Our target is the bacterial enzyme 6,7-dimethyl-8-ribityllumazine synthase, with this sequence: MDQVSQINLPASRIAFIKAGWHGEIVTQCYDACRARFNENPDIAVEVTAFDVPGALEIPLMAQDLIETGQYDAVIASALIVDGGIYRHDFVSTAVIDGMMRVQLDTGVPIFSAVLTPHHFQESDAHRNFFHDHFKIKGREVADACAAMLQIRRTVVRAA

Our starting design is an 84-residue minibinder: SRNLIVFTKGDTLYIHIKNGDEIVKEIEADLDELNEEEIDKLMEELERILSKIVPSVEELLKEIKKAVERMAKDYGDLVERLLR

The predicted pose of the binder on its target:
Amino acid sequence: MDQVSQINLPASRIAFIKAGWHGEIVTQCYDACRARFNENPDIAVEVTAFDVPGALEIPLMAQDLIETGQYDAVIASALIVDGGIYRHDFVSTAVIDGMMRVQLDTGVPIFSAVLTPHHFQESDAHRNFFHDHFKIKGREVADACAAMLQIRRTVVRAA
Amino acid sequence: SRNLIVFTKGDTLYIHIKNGDEIVKEIEADLDELNEEEIDKLMEELERILSKIVPSVEELLKEIKKAVERMAKDYGDLVERLLR
């Protein structure tokens, strides 16, 4: 007697927060990240994108999304550039420190693909470089997220 | 999407983990040898595999165990009827 039972496997739910400034570059990170998760045979992942106006909105959006209880991890991507006399290093520090605080306060990991280059110019060469570089960052952050989800499931679950 | 399929064919129980149509992992068990101890060993192996793939394994393992136990029982009942 041949019998069959089919069971759907639950997916890890990832919120991907994308800052709007230089959005065509940041979107390369998102697309590469999704593609990299789809290539990974060792984890089932479902990614949902959330757009925010700028990088300063990332920490609160991450906190809000985590507090819904719907996400196992957050990935955030932005390009924070030096505008000349502006203190972009303070903005960059505030965003990264905010994300760090949120993940430690909530216990939900946040993976950063927030780039803060010291030398960015509004030229085709720089835009093309960061366009391609954000694809690399997308693949890297997907791998880091997958790895940490698996590690934490063995370490935190046992505790 | 990922699925787990438990099925029997002859005297063999199969567990396939699939991504779409692609089989990513395959486990076989001999229904003639599948007692409670062997079912527990199978669940331990599945826990190791699935804990890397899915966010939570506890309810999933209960569901799989129920399917395996039912198929093992039905196989045993069939063999008993055929031997009469």

The site centers on the target's N-terminal strand. The binder's first strand lies alongside it, with binder residues R2, L4, V6 and T8 making backbone hydrogen bonds to target residues L9, I7, S5 and Q3, respectively. The binder's second helix covers this pairing, while the end of its first helix and the following loop reach the target's P10 to S12, D42 to A44, and the helix bearing Q150, R153 and R157.

Every structure and every effect on binding here is computed by a model, not measured. Each trial mutates the best design so far, which we call the baseline.

The first trial combines R70E and M71F in the binder's second helix, and predicted affinity is about the same. R70 only grazes the target's Q3 and S5, and glutamate makes no lasting contact. Phenylalanine rests against Q3, V4 and S5 just as methionine does, so this surface appears to have room for a ring. We keep the starting design.

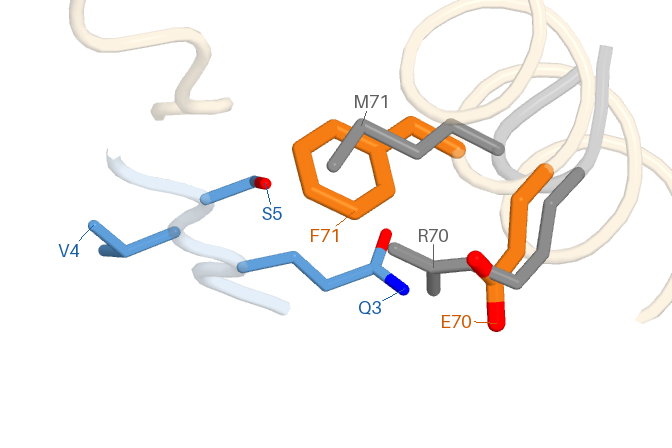
R70E and M71F near the target's Q3, V4 and S5, with old side chains in gray, new ones in orange and target residues in blue. Here and below, any dashes link polar atoms that lie close in one sampled model; the text goes by what most predictions agree on, which may be fewer bonds.

With V57T, in the loop between the binder's helices, the modelled interaction is essentially unchanged. Valine brushes the target's R157, while the similarly shaped but polar threonine finds no steady partner. The binder's P55 also loses its backbone hydrogen bond to R157, which suggests that little depends on that bond.

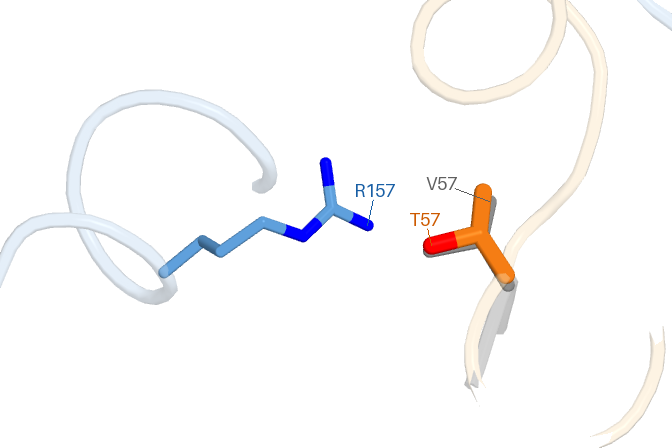
V57T beside the target's R157.

K9E reverses a charge on the binder's first strand and leaves predicted affinity about where it was. Lysine hardly reaches the target's D2, and glutamate has no stable contact, so there is probably little attraction to give up. Elsewhere, the hydrogen bonds from binder T8 to target M1 and from binder P55 to target R157 drop out, as does binder M71's contact with S5. The baseline stays.

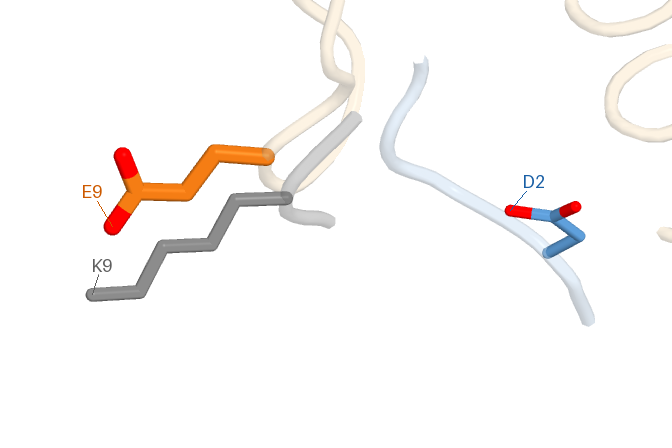
K9E near the target's D2.

Next come R70K and L78H, both in the second helix, with no real change in the modelled interaction. Lysine skims the target's Q3, and histidine takes over leucine's place against M1. The binder's I5 gains contact with the target's Q6, while its D74 loses a hydrogen bond to Q3. The contact with M1 does not seem to need a strictly hydrophobic partner, but neither mutation is kept.

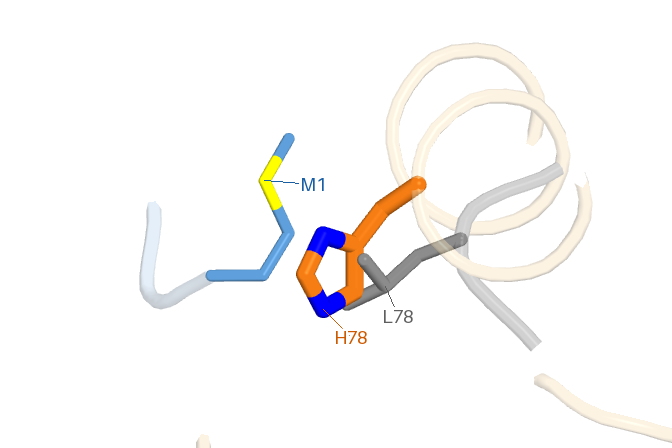
L78H beside the target's M1.

Now we pair R2H with V54E, and predicted affinity is lower. In the baseline, the binder's R2 lies against the target's L9, P41 and A44 and hydrogen-bonds to the backbone of N40, P41 and I43. Its V54, in the loop, sits on L9 and P10. The mutant cannot be placed confidently, so we have no new contacts to inspect. Histidine may lack the reach of arginine, or glutamate may put a charge on a nonpolar patch; this trial cannot separate the two. Both are discarded.

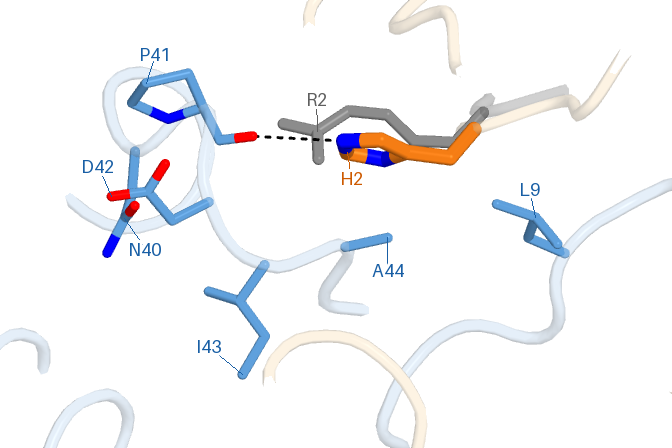
R2H with the target's L9 and N40 through A44.

I53W, at the end of the binder's first helix, makes little difference to predicted affinity. Isoleucine rests on the target's D42 and I43 and pairs its backbone with A44. Tryptophan keeps the packing but has a hydrogen bond to the D42 backbone in place of the one to A44. There seems to be space for bulk here, with no net benefit, so isoleucine stays in the baseline.

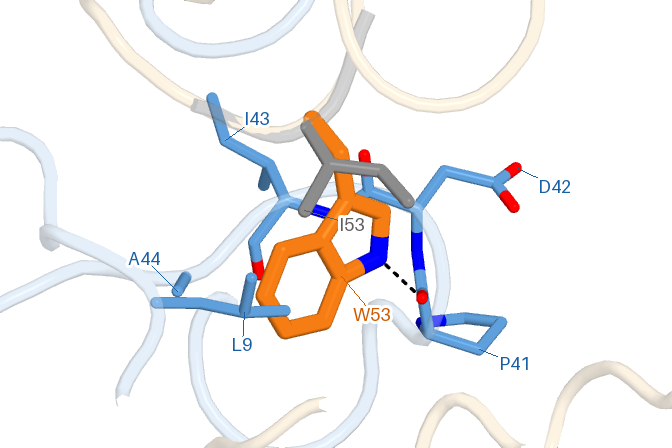
I53W with the target's L9 and P41 through A44.

One residue along, we try V54Y, and the modelled interaction gets weaker. Valine fits against the target's L9 and P10, whereas the tyrosine variant has no reliable docked position. This time the mutation stands alone. Together with the earlier glutamate variant, it suggests that the spot suits a small, nonpolar side chain, and we retain valine.

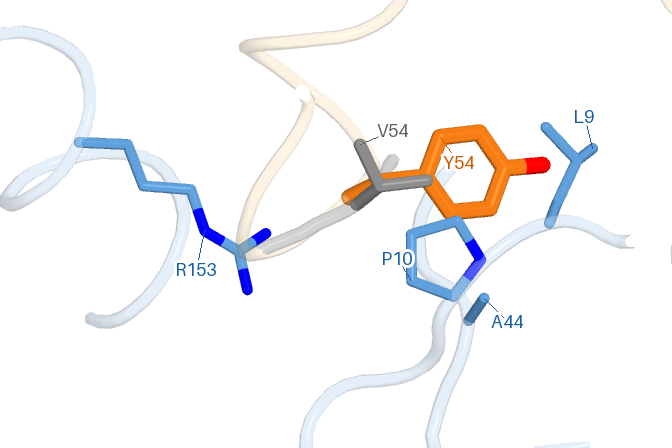
V54Y among the target's L9, P10, A44 and R153.

Combining L4F and I53L gives a lower predicted affinity. The binder's L4 sits within the strand pairing, bonded to the backbone of the target's I7 and nestled against I7 and L9, while I53 lies on D42 and I43. The model is unsure where the mutant sits. Since position 53 accepts tryptophan, crowding by phenylalanine at 4 is a plausible cause, though neither mutation is tested alone. We drop both.

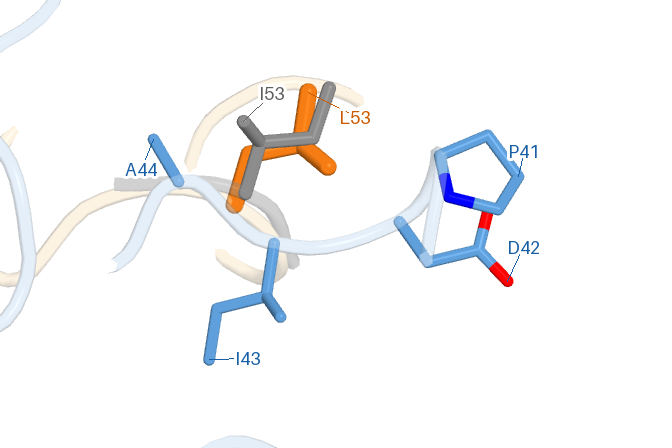
I53L with the target's P41 through A44.

With I53M, predicted affinity is higher. Methionine retains isoleucine's contacts with the target's D42, I43 and A44, and adds packing on A44 and a backbone hydrogen bond with D42. Nearby, the binder's K25 forms a salt bridge with D42, and the backbone of its K52 bonds to R153. A flexible, unbranched side chain may let this segment settle against the target better than isoleucine or tryptophan does. I53M enters the baseline.

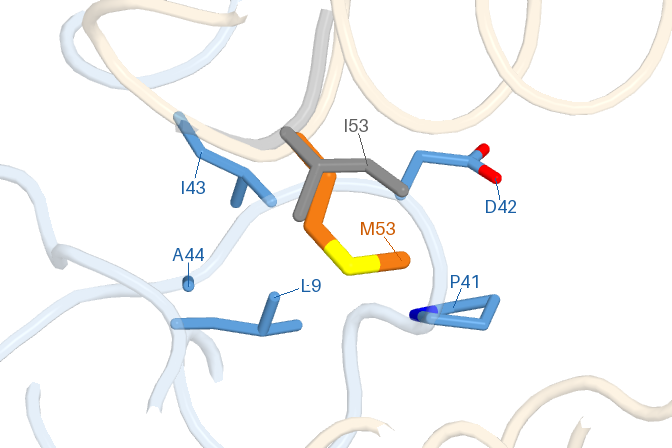
I53M with the target's L9 and P41 through A44.

On that background we make R2M and L60Q, and the modelled interaction gets stronger. Methionine at 2 gives up arginine's hydrogen bonds to the backbone of the target's N40 and I43, but keeps the strand pairing with L9 and lies against L9, I43 and A44. In the second helix, L60 touches only the target's L9, while glutamine stretches across I7, L9 and P10. The binder's M53 loses contact with I43, and its V54 loses a backbone hydrogen bond to R153.

Broader coverage of this nonpolar patch may outweigh the lost bonds, though we cannot credit either mutation separately. Both are carried forward. Notice that arginine is dispensable at 2 in this setting, so its loss alone need not explain the earlier result with histidine.

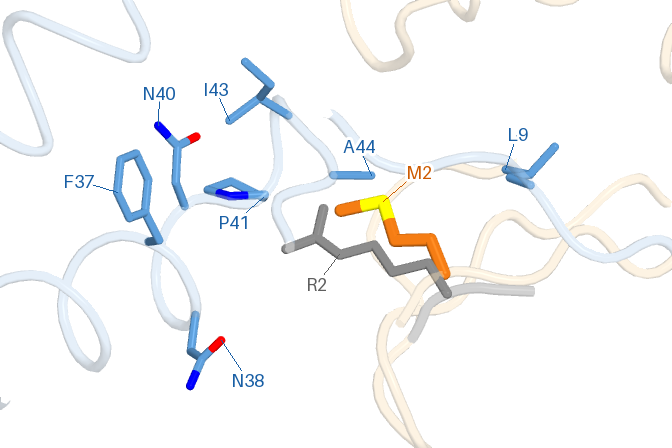
R2M with the target's L9, F37, N38, N40, P41, I43 and A44.

N3S, on the binder's first strand, leaves the modelled interaction much as it is. Asparagine and serine both just skirt the target's Q6 through L9, so the side chain probably contributes little. The binder's T8 and L78 lose their contacts with the target's M1 at no evident cost. We stay with asparagine.

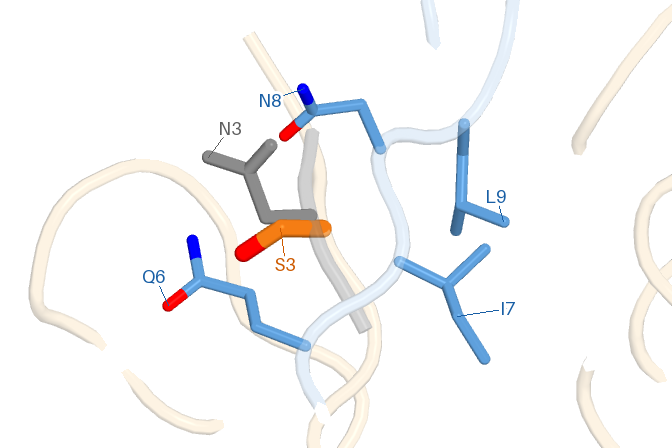
N3S alongside the target's Q6, I7, N8 and L9.

Back in the second helix, M71L has little effect on predicted affinity. Methionine now covers the target's Q3 and V4, and the shorter leucine reaches only Q3. Hydrogen bonds from the binder's T8 and D74 to Q3 also disappear. The prediction seems insensitive to these details near the target's N-terminus, and the baseline is unchanged.

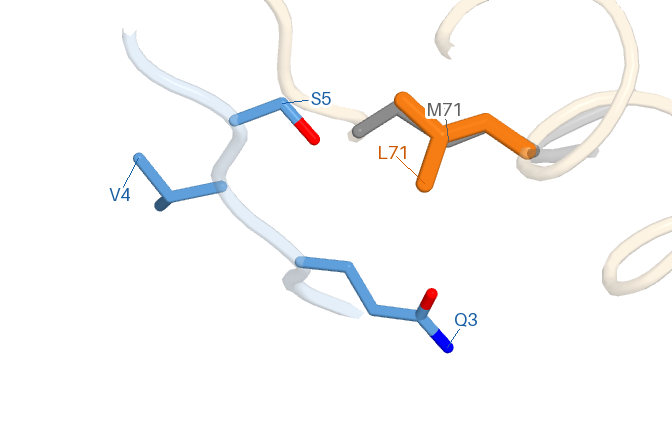
M71L with the target's Q3, V4 and S5.

What about M71H? Predicted affinity again holds roughly level. Histidine loses methionine's contact with the target's V4, stays against Q3 and hydrogen-bonds to S5, as does the binder's R70. Meanwhile, binder T8 loses its bonds to M1 and Q3, so gains and losses may cancel. Position 71 appears to accept aromatic, aliphatic and polar side chains, and we leave it as methionine.

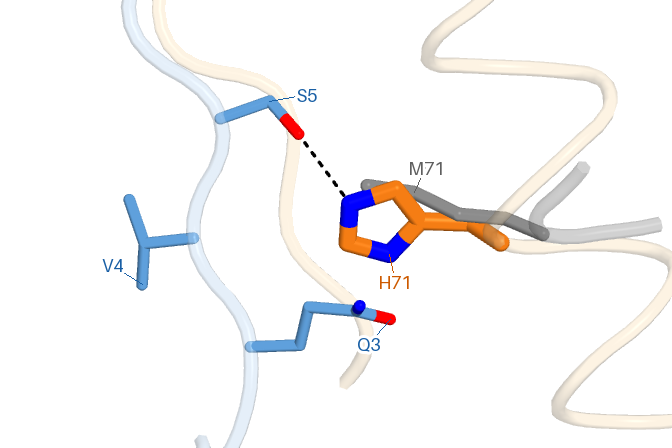
M71H with the target's Q3, V4 and S5.

Moving to the binder's second strand, we introduce N19K, and the modelled interaction grows stronger. Asparagine hydrogen-bonds to the backbone of the target's N38. The longer lysine lies along N38 and bonds to the backbone of F37, N40 and I43. Here a target helix ends and turns into a loop, and exposed carbonyl oxygens at such a place generally welcome a positive charge. That is a likely reason for the gain, which comes despite the loss of the salt bridge between binder K25 and target D42. Lysine also takes up the N40 and I43 partners that R2 once had. N19K joins the baseline.

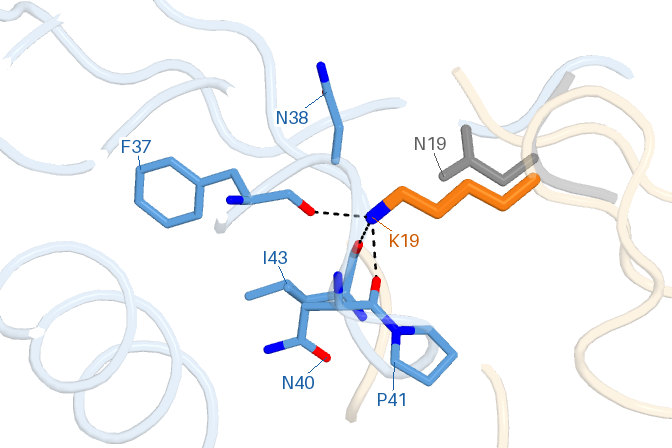
N19K with the target's F37, N38, N40, P41 and I43.

Then we try E22R with K52P, and predicted affinity comes out higher. On the binder's third strand, E22 has no steady contact, whereas arginine hydrogen-bonds to the backbone of the target's N38 and E39, bringing more positive charge to the same helix end. In the binder's first helix, K52 has a backbone hydrogen bond to the target's Q150; proline instead sets its ring against Q150 and T154. Either change could be responsible, and we keep them together.

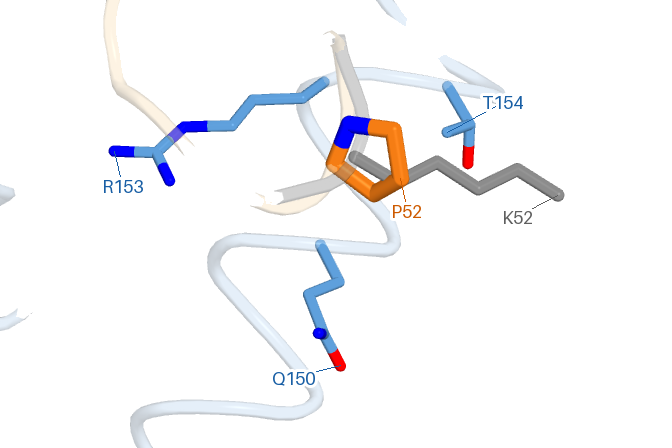
K52P with the target's Q150, R153 and T154.

V6I, on the binder's first strand, leaves predicted affinity practically unchanged. Both residues make the same backbone pairing with the target's S5, and the binder's M71 regains contact with S5. Because position 6 meets the target through its main chain, an extra methyl group presumably has little to offer. Valine stays.

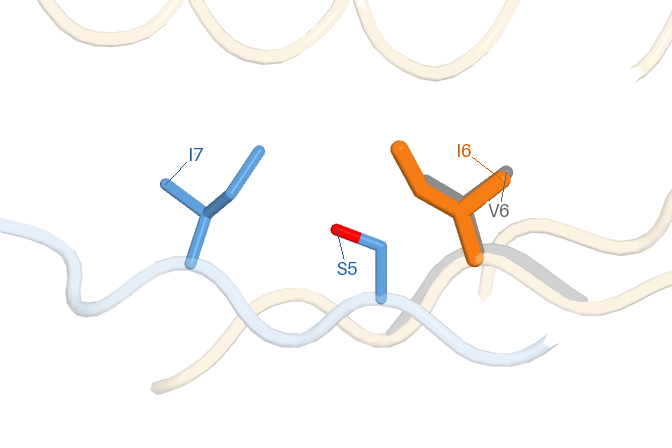
V6I with the target's S5 and I7.

The best design overall carries R2M, N19K, E22R, K52P, I53M and L60Q. Its predicted affinity is far higher than that of the start, and its interface is modelled with confidence. Here is its sequence: SMNLIVFTKGDTLYIHIKKGDRIVKEIEADLDELNEEEIDKLMEELERILSPMVPSVEEQLKEIKKAVERMAKDYGDLVERLLR

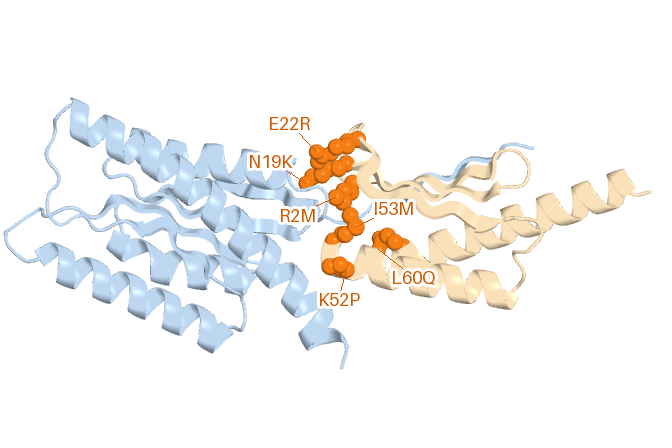
The final complex, with the target in pale blue, the binder in pale orange and side chains that differ from the start as orange spheres.

So what does this target want? The predictions favor a binder strand paired with the target's Q3 to L9 through positions 2, 4, 6 and 8, with close packing around the target's I7, L9, P10 and A44. That means leucine at 4, a compact valine at 54 and flexible methionine at 53, along with methionine at 2 and glutamine at 60, which are supported only as a pair. They also favor long, positive side chains facing the backbone of the target's F37 to I43: lysine at 19, and arginine at 22 in combination with proline at 52, which rests on Q150 and T154.

The substitutions tried at binder positions 3, 6, 9, 57, 70, 71 and 78 make little predicted difference. What the predictions disfavor is tyrosine at 54 and the pairs R2H with V54E and L4F with I53L. Each alters a side chain that packs on the target's L9, so that is where to be most wary of adding a ring or a negative charge.